Interviewer: What is the target, and where does the antibody sit on it?

Designer: It is a PAS domain-containing protein from Dietzia timorensis, possibly just one domain of it. The site centres on a helix bearing hydrophobic and acidic side chains, with its flanking loops. All structures and binding changes here are computer predictions, not laboratory measurements.

Interviewer: The target sequence is: MPMVVFNHQGVIIDVNDAFADVLGRLRGDLLGIPGRDLGFVNVESKLDDALLWLFAGVTESLSVCCQLTSGEGLPVWTEMHMSVSIGRDHSEVLAIVQDRTDEMWDSGSSRDFGS

The starting antibody Fv is: VH: QVQLQESGPGLVKPSETLSLTCTVSGGPSDSFGLYSGWIRQPPGKGLEWIGSISNSGSTNYNPSLKSRVTISVDTSKNQFSLKMNSMTAADTAVYYCARLHRYSDSYDDDREQFVFVYWGQGTLVTVSS VL: QSALTQPPSVSGAPGQRVAISCTGSSANIGAGNAVHWYQQLPRTAPKLLIYGNKKRRSGVPDRFSGSQSGTSASLVITGLQPEDEADYFCQSSDSSLNADVFGTGTKVTVL

Predicted structure:
């Protein structure tokens, strides 16, 4: 199950191997970068908007469809199921990530599963 | 956690310029796509949106006020400001700064809709000679 | 364009139901733009209560509910409590003006 954790500044502080494999990127290259840097070129920053909503405490969970960039520079269509968790000093966001690329290419449309 | 504080004079003479600053503390300092805004409330009356600004400096103003309003941002200081020219007694109000979050119904919804998520405590500005 | 129309006041006894209307136009609520609601307690700043027509901000009791139909929206408070006495404002976007618009405000009085 692909997973990624963001701190309250929107920076990636943890990923698992499954998430790294979805993007075809190394775990070490993903740690410490802002989540928005995963966005596919010229795509709106829907991830930043979702993180802002969650860290503001407006909702405790939401789902968003984000277009991410693979290690080869290709789009990866994802559905992120995001929830706030309590970290050591600050709230953190855990995202469970589903690769939807085959479904998006087959349908010719995008979906937003945001709450 | 995010806090906003308005600062500036509480008294402005007619025809002069109001200048207010909002200082934002807490929350993500480098977050992409942050939006801020100004809203006013005449005593005992409703809320009127004045304008908004993004961290990149893109502005949007209430058309009825646009000719005399300027909003600017200084991201290095976590501040944004309001200047309003040609003040009259009708401009007497509590002035709020706010942090705005973009709202959308779906991934491909490109409409710009905003929710006013964090508000300052407000500052009363009286226009009197 | 500077305001959505709300009744100036509504009242109810504790435990009762009150409803606050928010009437817009084809350029804002009728364009499909969402309605958000704010509670302003006496001598305080407004606080977000409802967003996206009907979604409650985390921590808001389920006795608060929102709805939208046509060019109008409604905020309903069931089981009215003394602490619900406040001013309530709706807000939406106006697509024709690229502007944010607030409602005229409704004072809720708990009898």
């Amino acid at each position: 199950m692909p997973m990624v954790v963001f701190n309250h500044q929107g920076v990636i502080i943890d990923v698992n191997d499954a998430f790294a494999d979805v993007l075809g990127r190394l775990r070490g290259d993903l740690l410490g970068i802002p989540g928005r840097d995963l966005g596919f070129v010229n795509v709106e920053s829907k991830l930043d908007d979702a993180l802002l909503w969650l860290f503001a405490g407006v909702t405790e969970s939401l789902s968003v469809c984000c277009q991410l960039t693979s290690g080869e520079g290709l789009p990866v269509w994802t559905e992120m199921h995001m929830s706030v968790s309590i970290g050591r000093d600050h709230s953190e966001v855990l995202a469970i990530v589903q690769d939807r690329t085959d479904e998006m290419w087959d349908s010719g449309s995008s979906r937003d599963f945001g709450s | 956690q995010v806090q906003l504080q308005e600062s500036g004079p509480g008294l402005v003479k007619p025809s002069e310029t109001l200048s207010l600053t909002c200082t934002v503390s807490g929350g993500p300092s480098d977050s992409f796509g942050l939006y801020s805004g100004w809203i006013r409330q005449p005593p005992g009356k409703g809320l009127e949106w004045i304008g908004s600004i993004s961290n990149s400096g893109s502005t949007n103003y209430n058309p009825s006020l646009k000719s005399r309003v300027t909003i600017s941002v200084d991201t290095s200081k976590n501040q944004f400001s309001l200047k309003m020219n040609s003040m009259t007694a009708a401009d007497t109000a509590v002035y709020y700064c706010a942090r705005l979050h973009r709202y959308s119904d779906s991934y491909d919804d490109d409409r710009e809709q905003f929710v006013f998520v964090y508000w300052g405590q407000g500052t009363l500005v009286t226009v009197s000679s | 364009q500077s305001a959505l129309t709300q009744p100036p006041s509504v009242s109810g006894a504790p435990g009762q139901r009150v409803a606050i209307s928010c009437t817009g136009s084809s350029a804002n609520i009728g364009a499909g733009n969402a309605v958000h609601w704010y509670q302003q307690l006496p001598r305080t700043a407004p606080k977000l209560l409802i967003y996206g027509n009907k979604k409650r901000r985390s921590g808001v009791p389920d006795r608060f509910s929102g709805s939208q139909s046509g060019t109008s929206a409604s905020l309903v408070i069931t089981g009215l409590q003394p602490e619900d006495e406040a001013d309530y404002f709706c807000q939406s976007s106006d697509s024709s003006l690229n502007a944010d618009v607030f409602g005229t405000g409704t004072k809720v009085t708990v009898l």

How do the two meet?

Designer: H: and L: mark the antibody's heavy and light chains, each numbered sequentially, and unprefixed residues are the target's. CDR-H1 covers Leu52, CDR-H3 surrounds Trp53 and reaches Asp49, and the light chain gathers around Val58. Each design is compared with the parent sequence, the best one so far.

Interviewer: What does H:Y118V do in CDR-H3?

Designer: It is predicted to diminish binding. H:Tyr118 rests against Ala56, whereas valine finds no lasting contact, probably because it is too short. H:Arg102 also stops packing against Asp49.

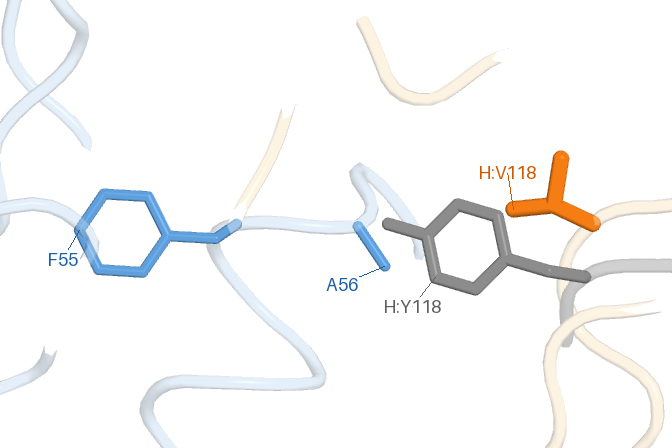
H:Y118V beside Phe55 and Ala56, with the old side chain gray, the new one orange and target residues blue. The close-ups each come from a single predicted structure, whose polar contacts are dashed; the text counts only contacts that most of the models share.

Interviewer: And H:R102A, in the same loop?

Designer: That design is predicted to bind far worse. H:Arg102 lies against Asp49, forms a salt bridge with it, and hydrogen-bonds through its backbone to Trp53. With alanine, the model cannot place the antibody reliably, which suggests that the long, positive side chain is an anchor.

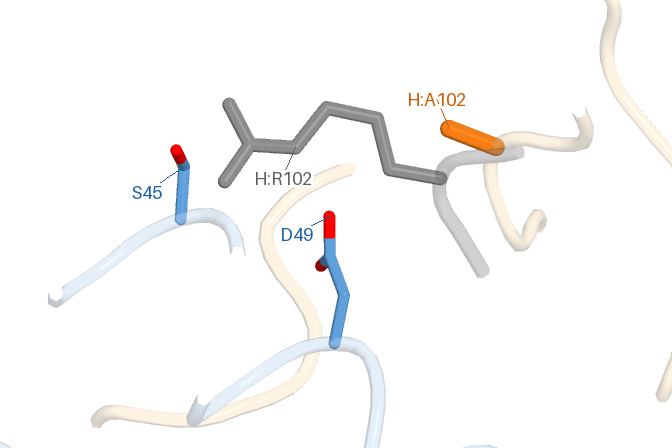
H:R102A near Ser45 and Asp49.

Interviewer: What about H:G27V in CDR-H1 together with H:S104T in CDR-H3?

Designer: The pair ranks far lower. H:Gly27 has no stable contact and H:Ser104 only grazes Lys46 and Asp112, yet no trustworthy complex emerges once they change. Beta-branched residues may restrict the loops' shapes, but neither substitution can be blamed alone.

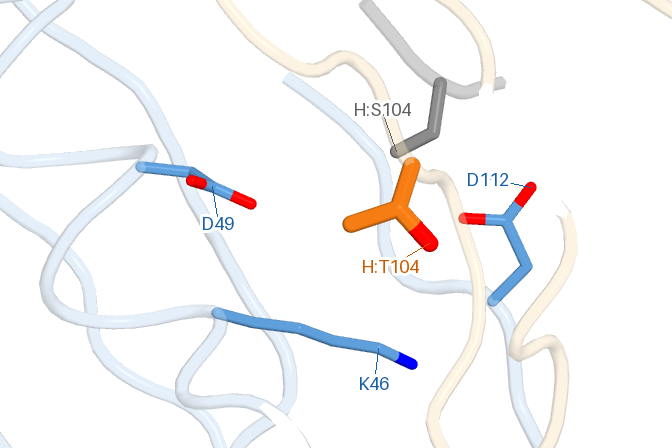
H:S104T with Lys46, Asp49 and Asp112.

Interviewer: How do H:V115S and H:Y118N fare together in CDR-H3?

Designer: They are predicted to be harmful. H:Val115 presses on Trp53, which serine hardly reaches, while asparagine trades packing on Ala56 for a hydrogen bond to its backbone. Contacts with Phe55, Trp53 and Thr59 appear elsewhere, but H:Arg102 loses its packing against Asp49. Small polar groups may be poor replacements on this hydrophobic patch.

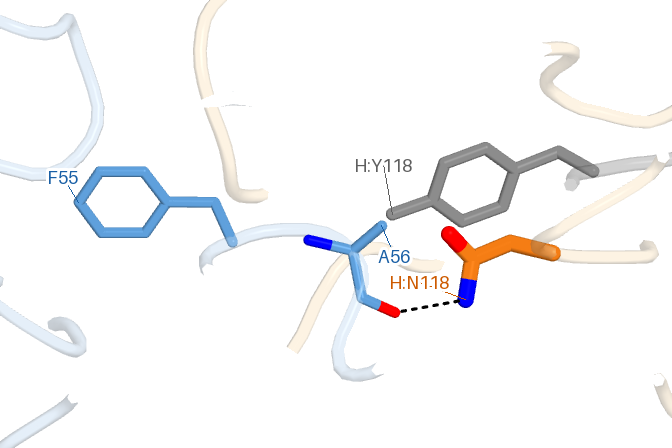
H:Y118N next to Phe55 and Ala56.

Interviewer: What happens with H:P28Q in CDR-H1?

Designer: By the model, it is less likely to bind. Proline sits against Leu52, whereas glutamine leans on His8 and hydrogen-bonds to its backbone. That apparently does not make up for proline's nonpolar contact or its rigidity.

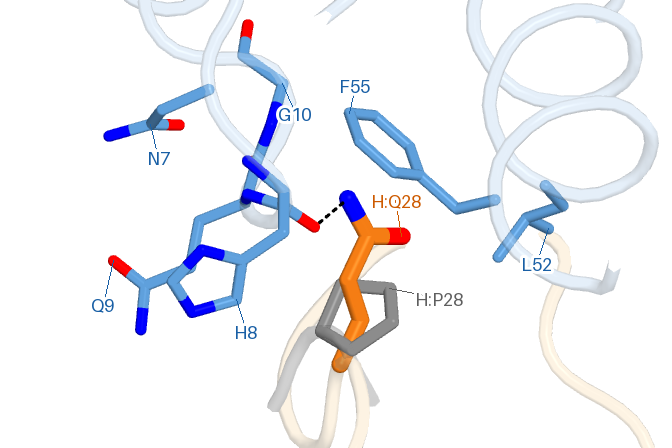
H:P28Q among His8, Gln9, Leu52 and Phe55.

Interviewer: And L:R57K, in CDR-L2?

Designer: It is predicted to be harmless, with no gain, so the parent sequence stays. Both residues lie against Val58, plausibly through their similar hydrocarbon stems. Elsewhere, the H:Ser106 backbone gains a hydrogen bond to Lys46.

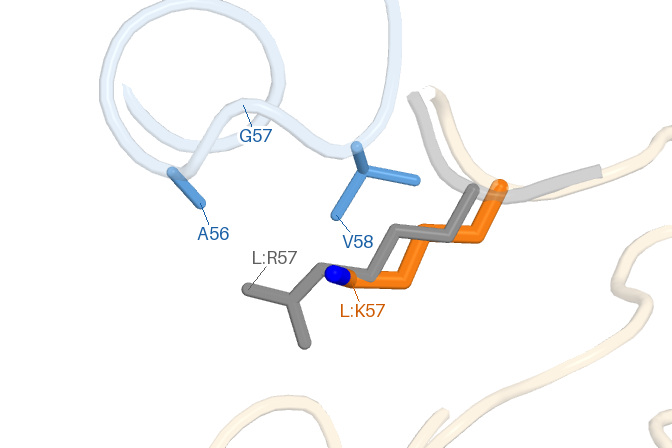
L:R57K alongside Ala56, Gly57 and Val58.

Interviewer: What does H:P28A give?

Designer: It is predicted to diminish binding greatly. Where proline meets Leu52 in the parent sequence, alanine leaves no dependable arrangement to inspect. With glutamine also ranking lower, I infer that the proline ring matters, for packing, loop shape or both.

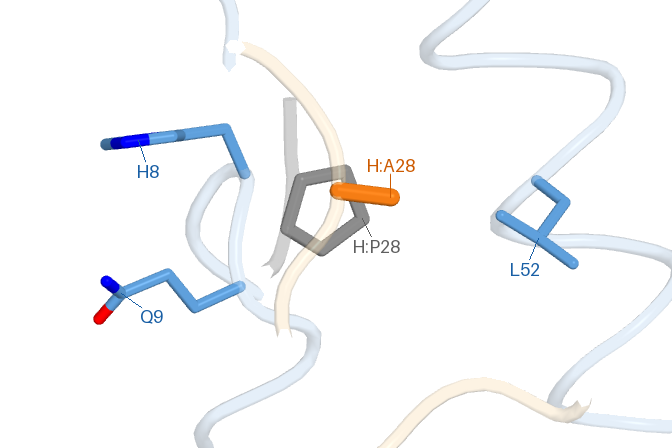
H:P28A near His8, Gln9 and Leu52.

Interviewer: How about H:R102S with H:Y118M?

Designer: This design is predicted to bind worse. Serine gives up the Asp49 salt bridge and only brushes Trp53, while methionine keeps the Ala56 contact. The antibody shifts: H:Tyr103 leaves Trp53, H:Asp30 forms a salt bridge with Arg36, and L:Ser58 meets Thr59. Losing arginine is a plausible cause, given the alanine result, though the two substitutions are not separated here.

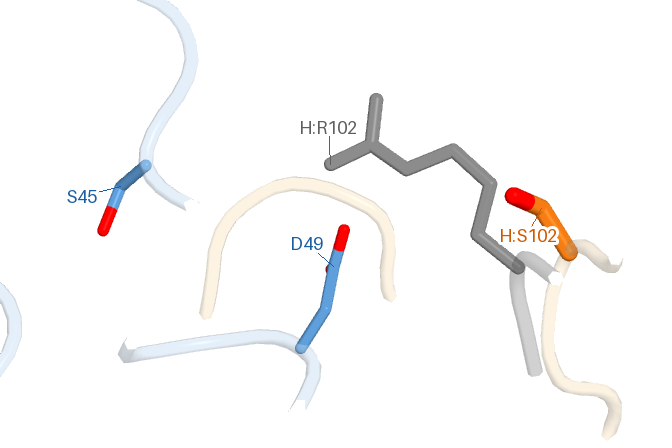
H:R102S beside Ser45 and Asp49.

Interviewer: And H:Y107I with H:V117I, both in CDR-H3?

Designer: That combination ranks lower. H:Tyr107 spans Lys46, Cys65 and Trp77, but isoleucine retains only Cys65. H:Ile117 keeps valine's contact with Val58 and adds Trp53, and the antibody settles differently. Losing the broad aromatic ring may outweigh that addition.

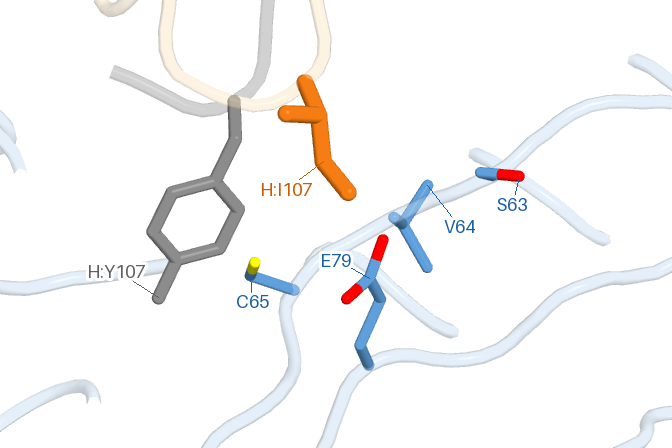
H:Y107I with Ser63, Val64, Cys65 and Glu79, the old binder overlaid on the new pose.

Interviewer: What comes of H:G33K in CDR-H1 plus H:H101L in CDR-H3?

Designer: Together they are predicted to boost binding, and this becomes the parent sequence. Lysine just skims Leu52, where glycine has no regular contact. Leucine nestles against Leu52 and Trp53, as histidine does. A fully nonpolar side chain may suit those neighbours better, but either substitution could be responsible.

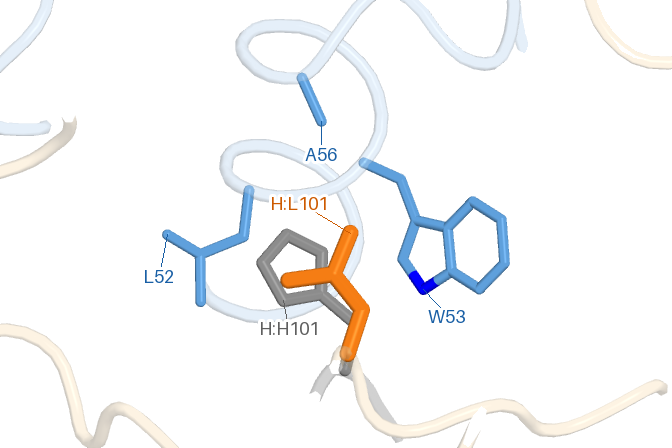
H:H101L beside Leu52, Trp53 and Ala56.

Interviewer: What about H:F32H in CDR-H1?

Designer: The model makes it far less likely to bind. In the new parent sequence, H:Phe32 fits among Gln9, Asp48, Leu51 and Leu52, and histidine holds on to none of them. Its smaller, more polar ring seems ill suited to this leucine-lined spot.

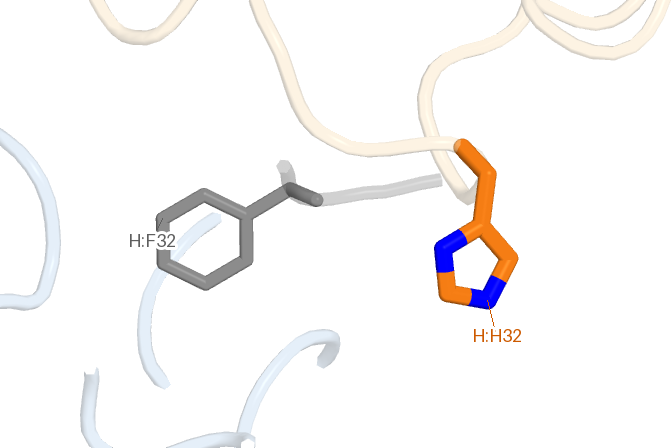
H:F32H, with the old binder overlaid on the new pose.

Interviewer: And H:Y103F in CDR-H3?

Designer: It ranks about the same and is not carried forward. Either ring rests on Trp53, so the hydroxyl appears dispensable.

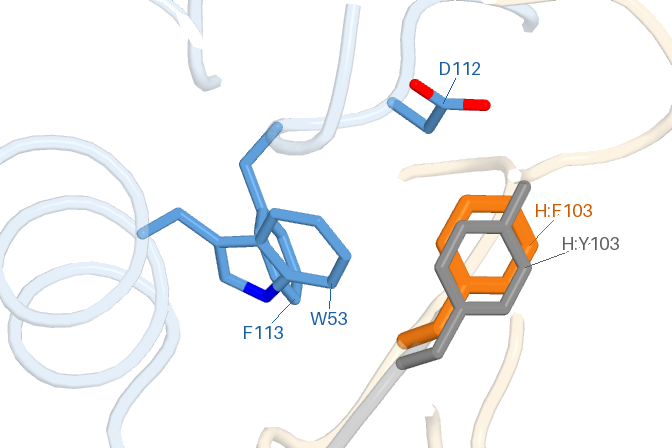
H:Y103F with Trp53, Asp112 and Phe113.

Interviewer: What does H:S36E do in CDR-H1?

Designer: It is predicted to be helpful, and it joins the parent sequence. Neither serine nor glutamate keeps any contact with the target, and a hydrogen bond that H:Tyr118 makes to the Ala56 backbone in the previous parent disappears. The contacts do not explain this gain.

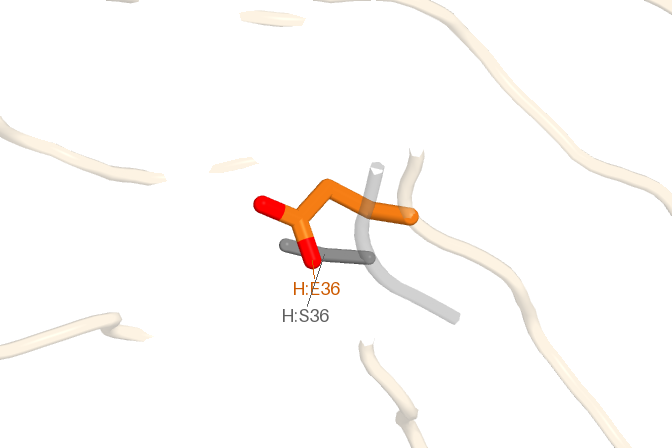
H:S36E, with no target residue near enough to draw.

Interviewer: How does H:S104G fare?

Designer: Predicted binding is essentially unchanged, so serine stays. A faint touch on Lys46 gives way to one on Phe113, suggesting that this side chain contributes little.

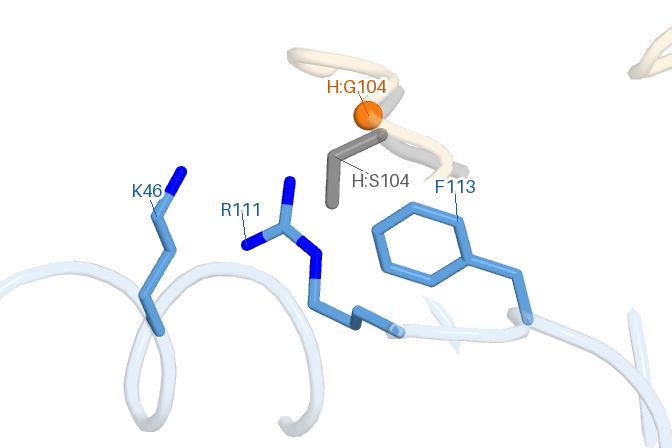
H:S104G near Lys46, Arg111 and Phe113.

Interviewer: And H:S104N?

Designer: It ranks about level with the parent sequence and is not kept. Asparagine replaces the glancing Lys46 contact with a hydrogen bond to Asp49, which may only repay the cost of displacing water. This tolerance casts suspicion on H:G27V in the earlier pair, although threonine is never tested alone and the parent sequence differs.

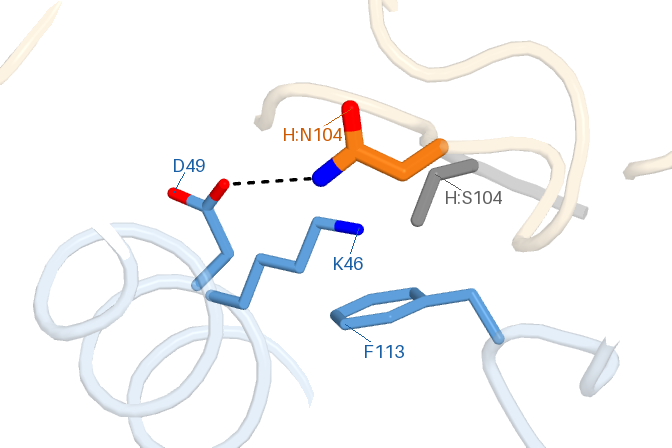
H:S104N with Lys46, Asp49 and Phe113.

Interviewer: Which design is best overall?

Designer: The one carrying H:G33K, H:H101L and H:S36E. It ranks far higher than the start, and its interface is predicted with confidence.

Its sequence is: VH: QVQLQESGPGLVKPSETLSLTCTVSGGPSDSFKLYEGWIRQPPGKGLEWIGSISNSGSTNYNPSLKSRVTISVDTSKNQFSLKMNSMTAADTAVYYCARLLRYSDSYDDDREQFVFVYWGQGTLVTVSS VL: QSALTQPPSVSGAPGQRVAISCTGSSANIGAGNAVHWYQQLPRTAPKLLIYGNKKRRSGVPDRFSGSQSGTSASLVITGLQPEDEADYFCQSSDSSLNADVFGTGTKVTVL

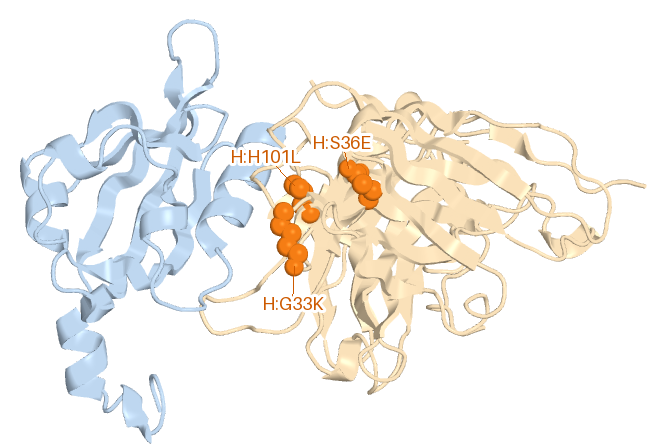
The whole final complex, with the target pale blue, the binder pale orange and side chains that differ from the start as orange spheres.

Interviewer: So what does this target want from a binder?

Designer: The predictions favor hydrophobic cover over Leu52, Trp53 and Val58. Leu52 takes H:Pro28, H:Phe32 and H:Leu34, with H:Leu101 bridging to Trp53. Trp53 takes H:Val115 and an aromatic ring at H:103, either tyrosine or phenylalanine. Val58 is enclosed by H:Val117, L:Leu48, L:Tyr51 and arginine or lysine at L:57, and shares a backbone hydrogen bond with L:Ser58.

Around that core, they favor arginine at H:102, which pairs with Glu44 and Asp49 in the final design, and large rings at H:107 and H:118. Glutamate at H:36 is favored for unclear reasons, while lysine at H:33 is supported only alongside H:Leu101. They argue against replacing the proline or the anchoring arginine, and against making the hydrophobic contacts smaller or more polar, even in exchange for a new hydrogen bond.